Designing an antibody Fv against the UvrC GIY-YIG domain

The target is the GIY-YIG domain of UvrABC system protein C from Pseudomonas paraeruginosa: NRPGVYRMFDADAKLLYVGKAKSLKKRLASYFRKSGLAPKTAALVVRIAQVETTITANETEALLLEQTLIKEWRPPYNI

The starting Fv is: VH: QITLKESGPTLVKPTQTLTLTCTFSGFSHSTLVLRMSWIRQPPGKALEWLALIFGQDNKKNNPSLKSRLTVTKDTSKNQVVLTMTNMDPVDTATYYCAREGPRGSFDYWGQGTLVTVSS VL: DIQMTQSPSSLSTSVGDRVTITCRASQGIRNELAWYQQKPGKAPKLLIYEASSLESGVASRFSGSGSGTDFTFTISSLQPEDVATYFCQQYYKAHSTFGQGTKLEIK

Structure prediction before any mutation:
């Protein structure tokens, strides 16, 4: 529905992954499908304990916020 | 440039509630993933982790103290607040706030504040 | 809870000596262990993270090793300014736990 940035944490509150989406609802739903996930994505999903979202005004703000968070925190599942 | 500073009372009577504030600065918009802990050290004893606040408003408390602890965050004021109920003389300690960095260890600490609990 | 057992509890030695402190975890923690220096009246200072990685700005005489459950912290040549208490911390779990500390003195 809305563009934004999402953050995934494990059971010990460690930041696993930061991502952006044009539709947060659609993107997050895709992580929970039963099959067709790449091996690295499947490994991520098994570890997720908490997900947070931040709605942004547009896709450009989502991209900038995502890049800022990845650069500073270097989550293990981001390249 | 990153700084942390604890503030609050230094003397508390038994049964009272302690409220400590950690004011932080030098952080960017990355406060959405910020990990801040409260840690205490009784005189001459080991450090004890009390609580963690992370992300927007997620929390974890030390199980041995969980019913006594509340941690909140106000990003508009760059503050994390610890509330600890029913203080006892055994809670006398130096209380620190500390940031857990991207590598997982505590890379920034406040100077600490000694809280004495006595009648 | 993961208990961190540190030894020795205190150590008195001479400038220039090699200092070794050990830390044992009650269960495997991979390499998620840090070493801190704490001087009286001051907050802890991070020296070593990920068991063996030196924090920026920390002197090269400090080092760490180990993984799993057994970890070692070393000062290759003790200096006067190294008088402090040293302790380990596991951050493998959110409920972080600390060793009781080793008080280091110079005789």
């Amino acid at each position: 529905n809305r563009p934004g940035v999402y953050r995934m944490f494990d059971a010990d509150a460690k930041l696993l992954y930061v991502g952006k989406a044009k539709s947060l609802k659609k993107r997050l739903a895709s992580y929970f499908r039963k099959s067709g996930l790449a091996p690295k994505t499947a490994a991520l999903v098994v570890r997720i304990a908490q997900v947070e979202t931040t709605i942004t005004a547009n896709e450009t703000e989502a991209l900038l916020l995502e890049q800022t968070l990845i650069k500073e925190w270097r989550p293990p599942y981001n390249i | 440039q990153i700084t942390l500073k604890e503030s609050g009372p230094t003397l508390v009577k038994p049964t009272q509630t302690l409220t400590l504030t950690c004011t932080f600065s030098g952080f960017s918009h990355s406060t959405l993933v910020l990990r801040m802990s409260w840690i205490r050290q009784p005189p001459g004893k080991a450090l004890e982790w009390l609580a963690l606040i992370f992300g927007q408003d997620n929390k974890k408390n030390n199980p041995s103290l969980k019913s006594r602890l509340t941690v909140t965050k106000d990003t508009s004021k760059n503050q994390v607040v610890l509330t600890m109920t029913n203080m006892d003389p055994v809670d006398t300690a130096t209380y620190y706030c500390a940031r857990e960095g991207p590598r997982g260890s505590f890379d920034y600490w406040g100077q600490g504040t000694l809280v004495t609990v006595s009648s | 809870d993961i208990q961190m057992t540190q030894s020795p509890s205190s150590l008195s030695t001479s400038v220039g000596d090699r200092v070794t402190i050990t830390c044992r975890a009650s269960q495997g923690i991979r390499n998620e262990l840090a070493w801190y220096q704490q001087k009286p009246g001051k907050a802890p200072k991070l020296l070593i993270y990920e068991a063996s990685s030196l924090e920026s700005g920390v002197a090269s005489r400090f080092s760490g090793s180990g993984s799993g459950t057994d970890f070692t912290f070393t000062i290759s040549s003790l200096q006067p300014e190294d008088v402090a208490t040293y302790f380990c911390q596991q951050y493998y779990k959110a409920h972080s736990t600390f060793g009781q500390g080793t008080k280091l003195e110079i005789k």

The site spans strands (Arg7, Phe9, Gln50, Glu52 to Thr54), a loop (Ala11 to Leu15) and a helical face (Leu65 to Trp73) followed by Arg74. Binder residues carry VH or VL; all others are the target's. Numbering is sequential along each chain. Every structure and binding effect here is predicted, and none is measured. Each round modifies the best design so far, called the reference.

Problem 1. Could you tell me whether VH p.Leu32Ser + p.Val33Ile improves predicted affinity?

Solution. Yes, predicted affinity improves, and this becomes the reference. In CDR-H1, VH Ser32 trades leucine's packing against Arg7 and Leu65 for a hydrogen bond to Glu72. The larger VH Ile33 retains Arg7, Leu15 and Trp73, exchanging Leu69 for Phe9. Either the polar bond or the extra hydrophobic bulk could be responsible.

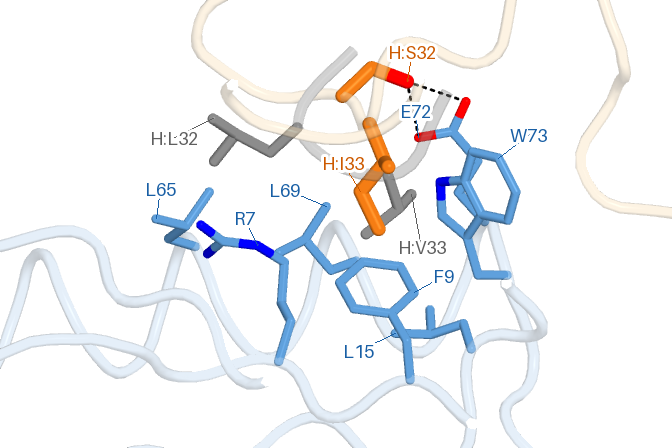
VH p.Leu32Ser + p.Val33Ile near Arg7, Phe9, Glu72 and Trp73, with old side chains gray, new ones orange and target residues blue. In every panel, a dashed line is a polar contact in that particular model; only those that persist from model to model count as bonds in the text.

Problem 2. VH p.Phe54Tyr + VL p.Ala94His: keep or toss, binding-wise?

Solution. Toss; predicted binding worsens. In CDR-H2, VH Tyr54 rests against Phe9 and Ala13 as phenylalanine does, and in CDR-L3, VL His94 adds a hydrogen bond to Asp12. However, VH Ser32 loses its Glu72 bond and VH Ile33 leaves Phe9 and Leu15, which may outweigh the gains.

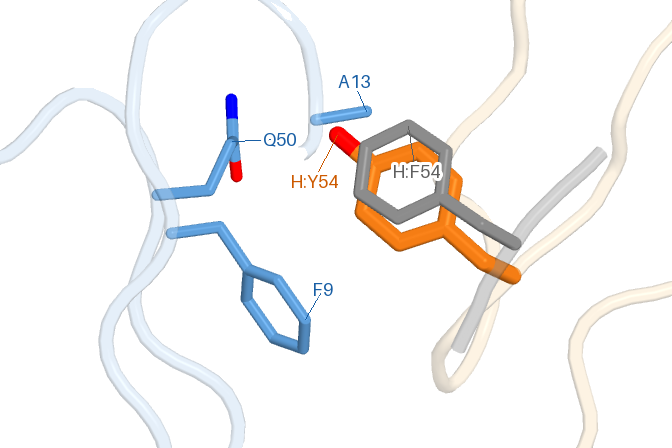
VH p.Phe54Tyr beside Phe9, Ala13 and Gln50.

Problem 3. Which direction does predicted binding move with VH p.Ser32Asp + p.Phe54Tyr?

Solution. Downward, so the reference stays. VH Asp32 bonds to Thr54 instead of Glu72, plausibly because two carboxylates repel. VH Tyr54 preserves the ring's contacts, but VH Ile33 loses Arg7, Phe9 and Leu15. Neither replacement can be blamed alone.

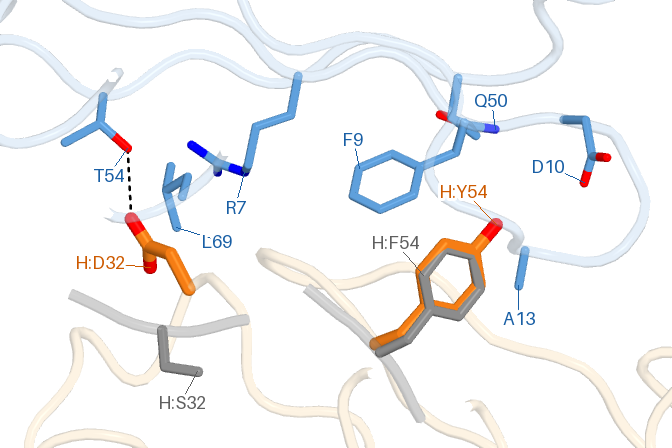
VH p.Ser32Asp + p.Phe54Tyr near Phe9, Ala13 and Thr54.

Problem 4. Would the VH p.Gln56Ser + p.Pro102Leu variant outcompete the reference?

Solution. No, it is predicted to lose badly. In the reference, VH Gln56 in CDR-H2 hydrogen-bonds to Glu52 and Thr53, while VH Pro102 in CDR-H3 lies against Glu72 and Trp73. The variant cannot be placed reliably on the target, so its contacts are unknown. Disturbing both strand and helix contacts may be too much.

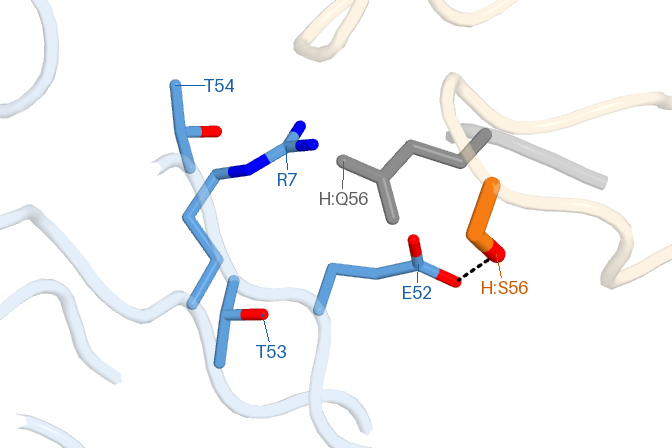
VH p.Gln56Ser near Glu52 and Thr53.

Problem 5. Can you say whether VH p.Ser32Asp + p.Phe54Tyr + p.Gly104Tyr improves predicted affinity?

Solution. Yes, slightly, and all three enter the reference. Where glycine has no lasting contact, VH Tyr104 in CDR-H3 lies against Lys14 and Trp73 and hydrogen-bonds to the Leu15 backbone. VH Tyr54 keeps Phe9 and Ala13, while VH Asp32 replaces the Glu72 bond with a nearby like charge. Those two replacements lose together in round 3, so the gain points to VH Tyr104, which bridges loop and helix.

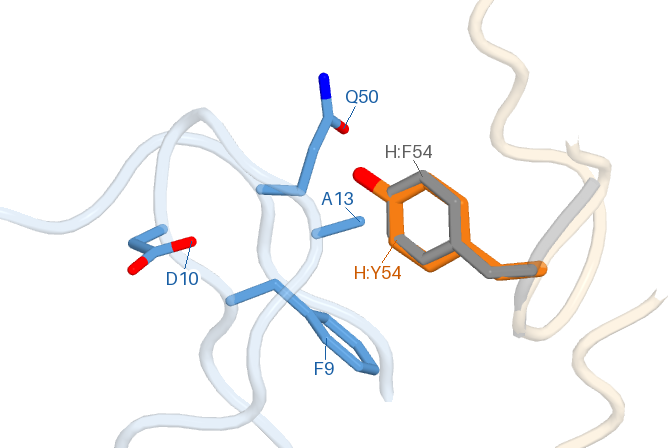
VH p.Phe54Tyr beside Phe9, Asp10 and Ala13.

Problem 6. VH p.Met36Ile: keep or toss?

Solution. Keep; modelled binding improves, giving a new reference. Neither side chain at this CDR-H1 position steadily touches the target, so contacts do not explain the gain. Branched isoleucine might support the loop from within.

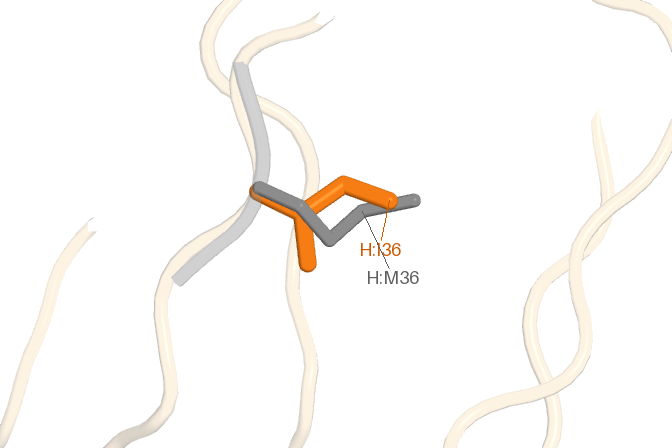
VH p.Met36Ile, with no target residue close enough to draw.

Problem 7. Which way does predicted binding move with VH p.His29Gln + p.Gln56Asn + p.Tyr104Lys?

Solution. Sharply downward. VH position 29, in CDR-H1, has no stable contact either way. The shorter VH Asn56 keeps Glu52 but loses the Thr53 bond, and VH Lys104 holds none of tyrosine's contacts, perhaps repelled by Lys14. Both losses may contribute.

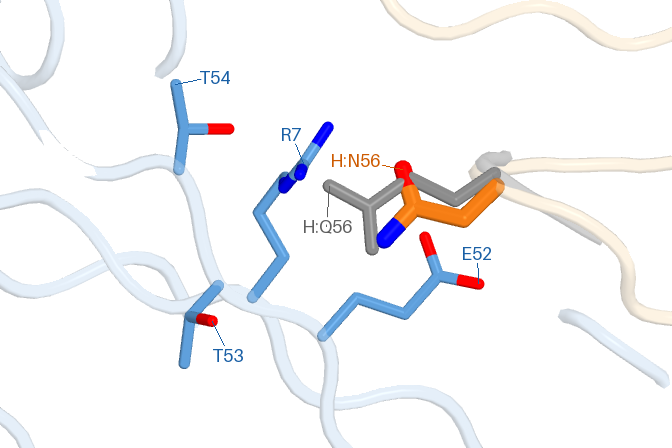
VH p.Gln56Asn near Glu52 and Thr53.

Problem 8. Would the VL p.Tyr91Asp variant outcompete the reference?

Solution. Plausibly not; they are predicted to be evenly matched, and the reference stays. This CDR-L3 residue bonds to Lys14 through its own backbone in both designs, which probably makes the side chain less important.

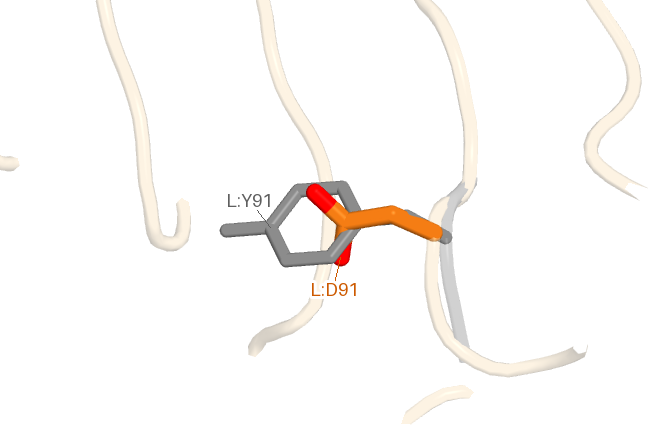
VL p.Tyr91Asp, with no target residue close enough to draw.

Problem 9. Could you tell me whether VH p.Tyr54Met improves predicted affinity?

Solution. No, computed affinity drops. Methionine still meets Phe9 and Ala13, but VH Ile33 loses Arg7, Phe9 and Trp73 while gaining Leu65. A rigid ring may organize this hydrophobic patch better than a flexible chain.

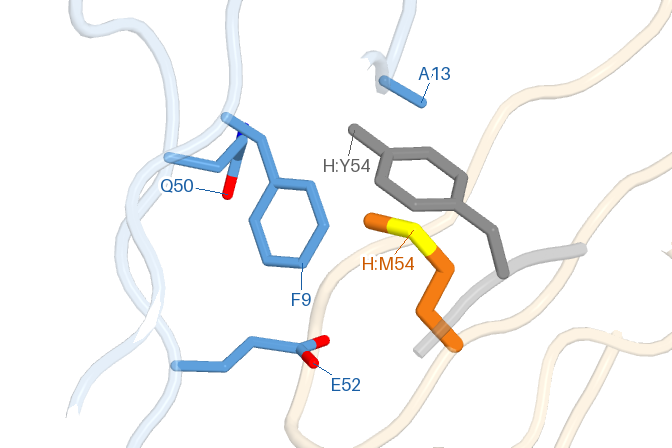
VH p.Tyr54Met beside Phe9 and Ala13.

Problem 10. VH p.Gln56Asn + p.Pro102Leu + p.Tyr104Gly: keep or toss?

Solution. Toss; predicted binding worsens greatly. The Fv shifts on the target. VH Asn56 loses glutamine's hydrogen bonds and only grazes Glu52, VH Leu102 keeps Trp73 but swaps Glu72 for Arg74, and VH Gly104 merely brushes Lys14. Giving up both the strand bonds and the tyrosine bridge is a likely cause.

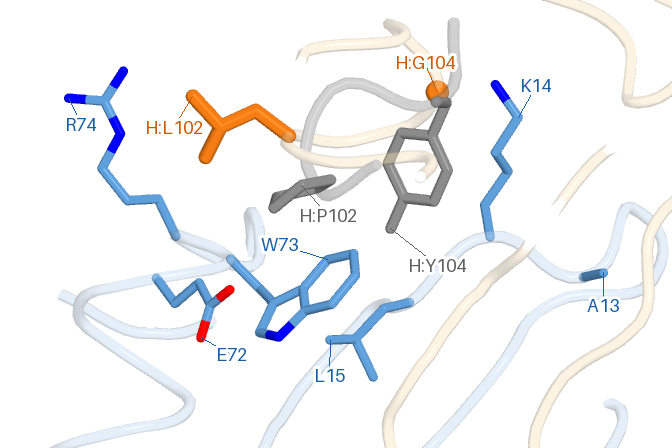
VH p.Pro102Leu + p.Tyr104Gly near Lys14, Glu72, Trp73 and Arg74.

Problem 11. Which direction does predicted binding take with VH p.Ile33Tyr + p.Gln56Tyr?

Solution. Downward. VH Tyr33 keeps Arg7 and Leu69 and reaches Leu65, but gives up Phe9 and Trp73. VH Tyr56 retains only its backbone bond to Glu52. A bulky ring may fit poorly at either position.

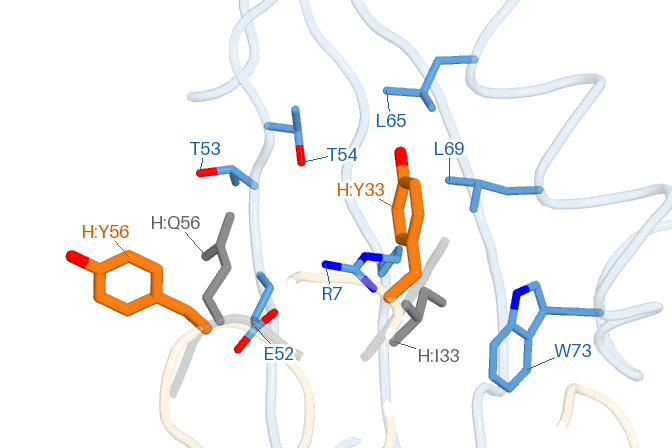
VH p.Ile33Tyr + p.Gln56Tyr near Arg7, Glu52, Leu65 and Leu69.

Problem 12. Would the VH p.Tyr104His variant outcompete the reference?

Solution. No, it is expected to lose by a wide margin. Histidine still touches Lys14 but loses both the Trp73 packing and the Leu15 bond. Its smaller, more polar ring apparently cannot span the gap that tyrosine's ring and hydroxyl fill.

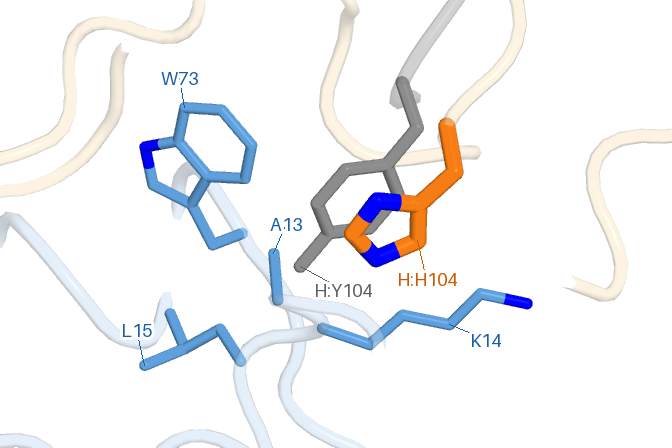
VH p.Tyr104His near Lys14, Leu15 and Trp73.

Problem 13. Can you say whether VH p.Asp57Lys improves predicted affinity?

Solution. No, modelled affinity drops slightly. A positive charge in CDR-H2 might seem to suit Glu52, but lysine, like aspartate, only skims it, and also brushes Val51. The small cost may be indirect: VH Gln56 loses its packing against Glu52, and VH Ile33 leaves Phe9 and Trp73.

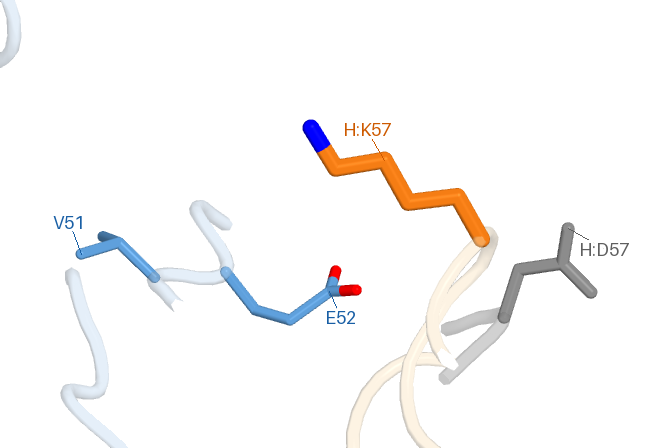
VH p.Asp57Lys beside Val51 and Glu52.

Problem 14. VH p.Asp32Ser: keep or toss, binding-wise?

Solution. Either. Predicted binding is about the same, so the reference stays. Serine removes the like charge beside Glu72 and hydrogen-bonds to Glu72 and Trp73. The contacts do not explain why this brings no gain.

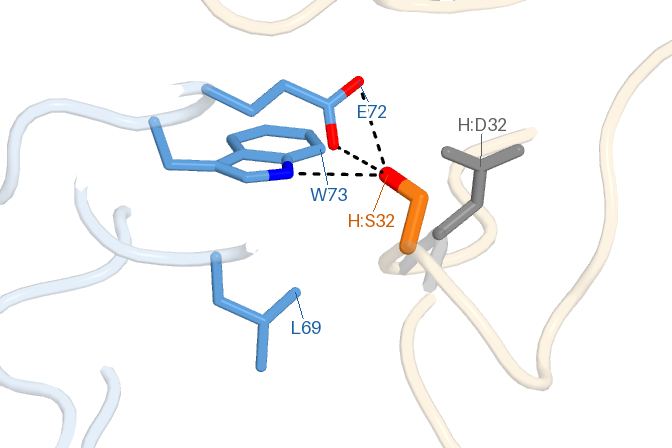
VH p.Asp32Ser near Leu69, Glu72 and Trp73.

The best design comes from round 6 and is predicted to bind far better than the start, with a confidently modelled interface. It carries VH p.Leu32Asp + p.Val33Ile + p.Met36Ile + p.Phe54Tyr + p.Gly104Tyr: VH: QITLKESGPTLVKPTQTLTLTCTFSGFSHSTDILRISWIRQPPGKALEWLALIYGQDNKKNNPSLKSRLTVTKDTSKNQVVLTMTNMDPVDTATYYCAREGPRYSFDYWGQGTLVTVSS VL: DIQMTQSPSSLSTSVGDRVTITCRASQGIRNELAWYQQKPGKAPKLLIYEASSLESGVASRFSGSGSGTDFTFTISSLQPEDVATYFCQQYYKAHSTFGQGTKLEIK

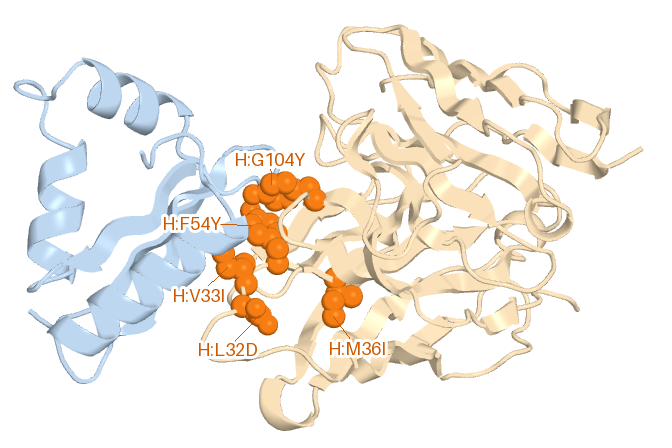
The final complex, with the target pale blue, the binder pale orange and side chains that differ from the start as orange spheres.

Against this target, the predictions most clearly favor VH Tyr104, whose ring joins Lys14 to Trp73 while the residue bonds to the Leu15 backbone. They also favor an aromatic ring at VH 54 against Phe9 and Ala13, and isoleucine at VH 36, away from direct contact. Branched, hydrophobic VH Ile33, long, polar VH Gln56 and compact VH Pro102 look worth keeping, although none is tested alone. The light chain holds the target's loop through a salt bridge from VL Glu32 to Lys14 and backbone bonds to Asp12 and Lys14. VH 32 accepts serine or aspartate, and VL 91 tyrosine or aspartate. The predictions argue against histidine or glycine at VH 104, and probably lysine too, against methionine at VH 54 and, mildly, against lysine at VH 57.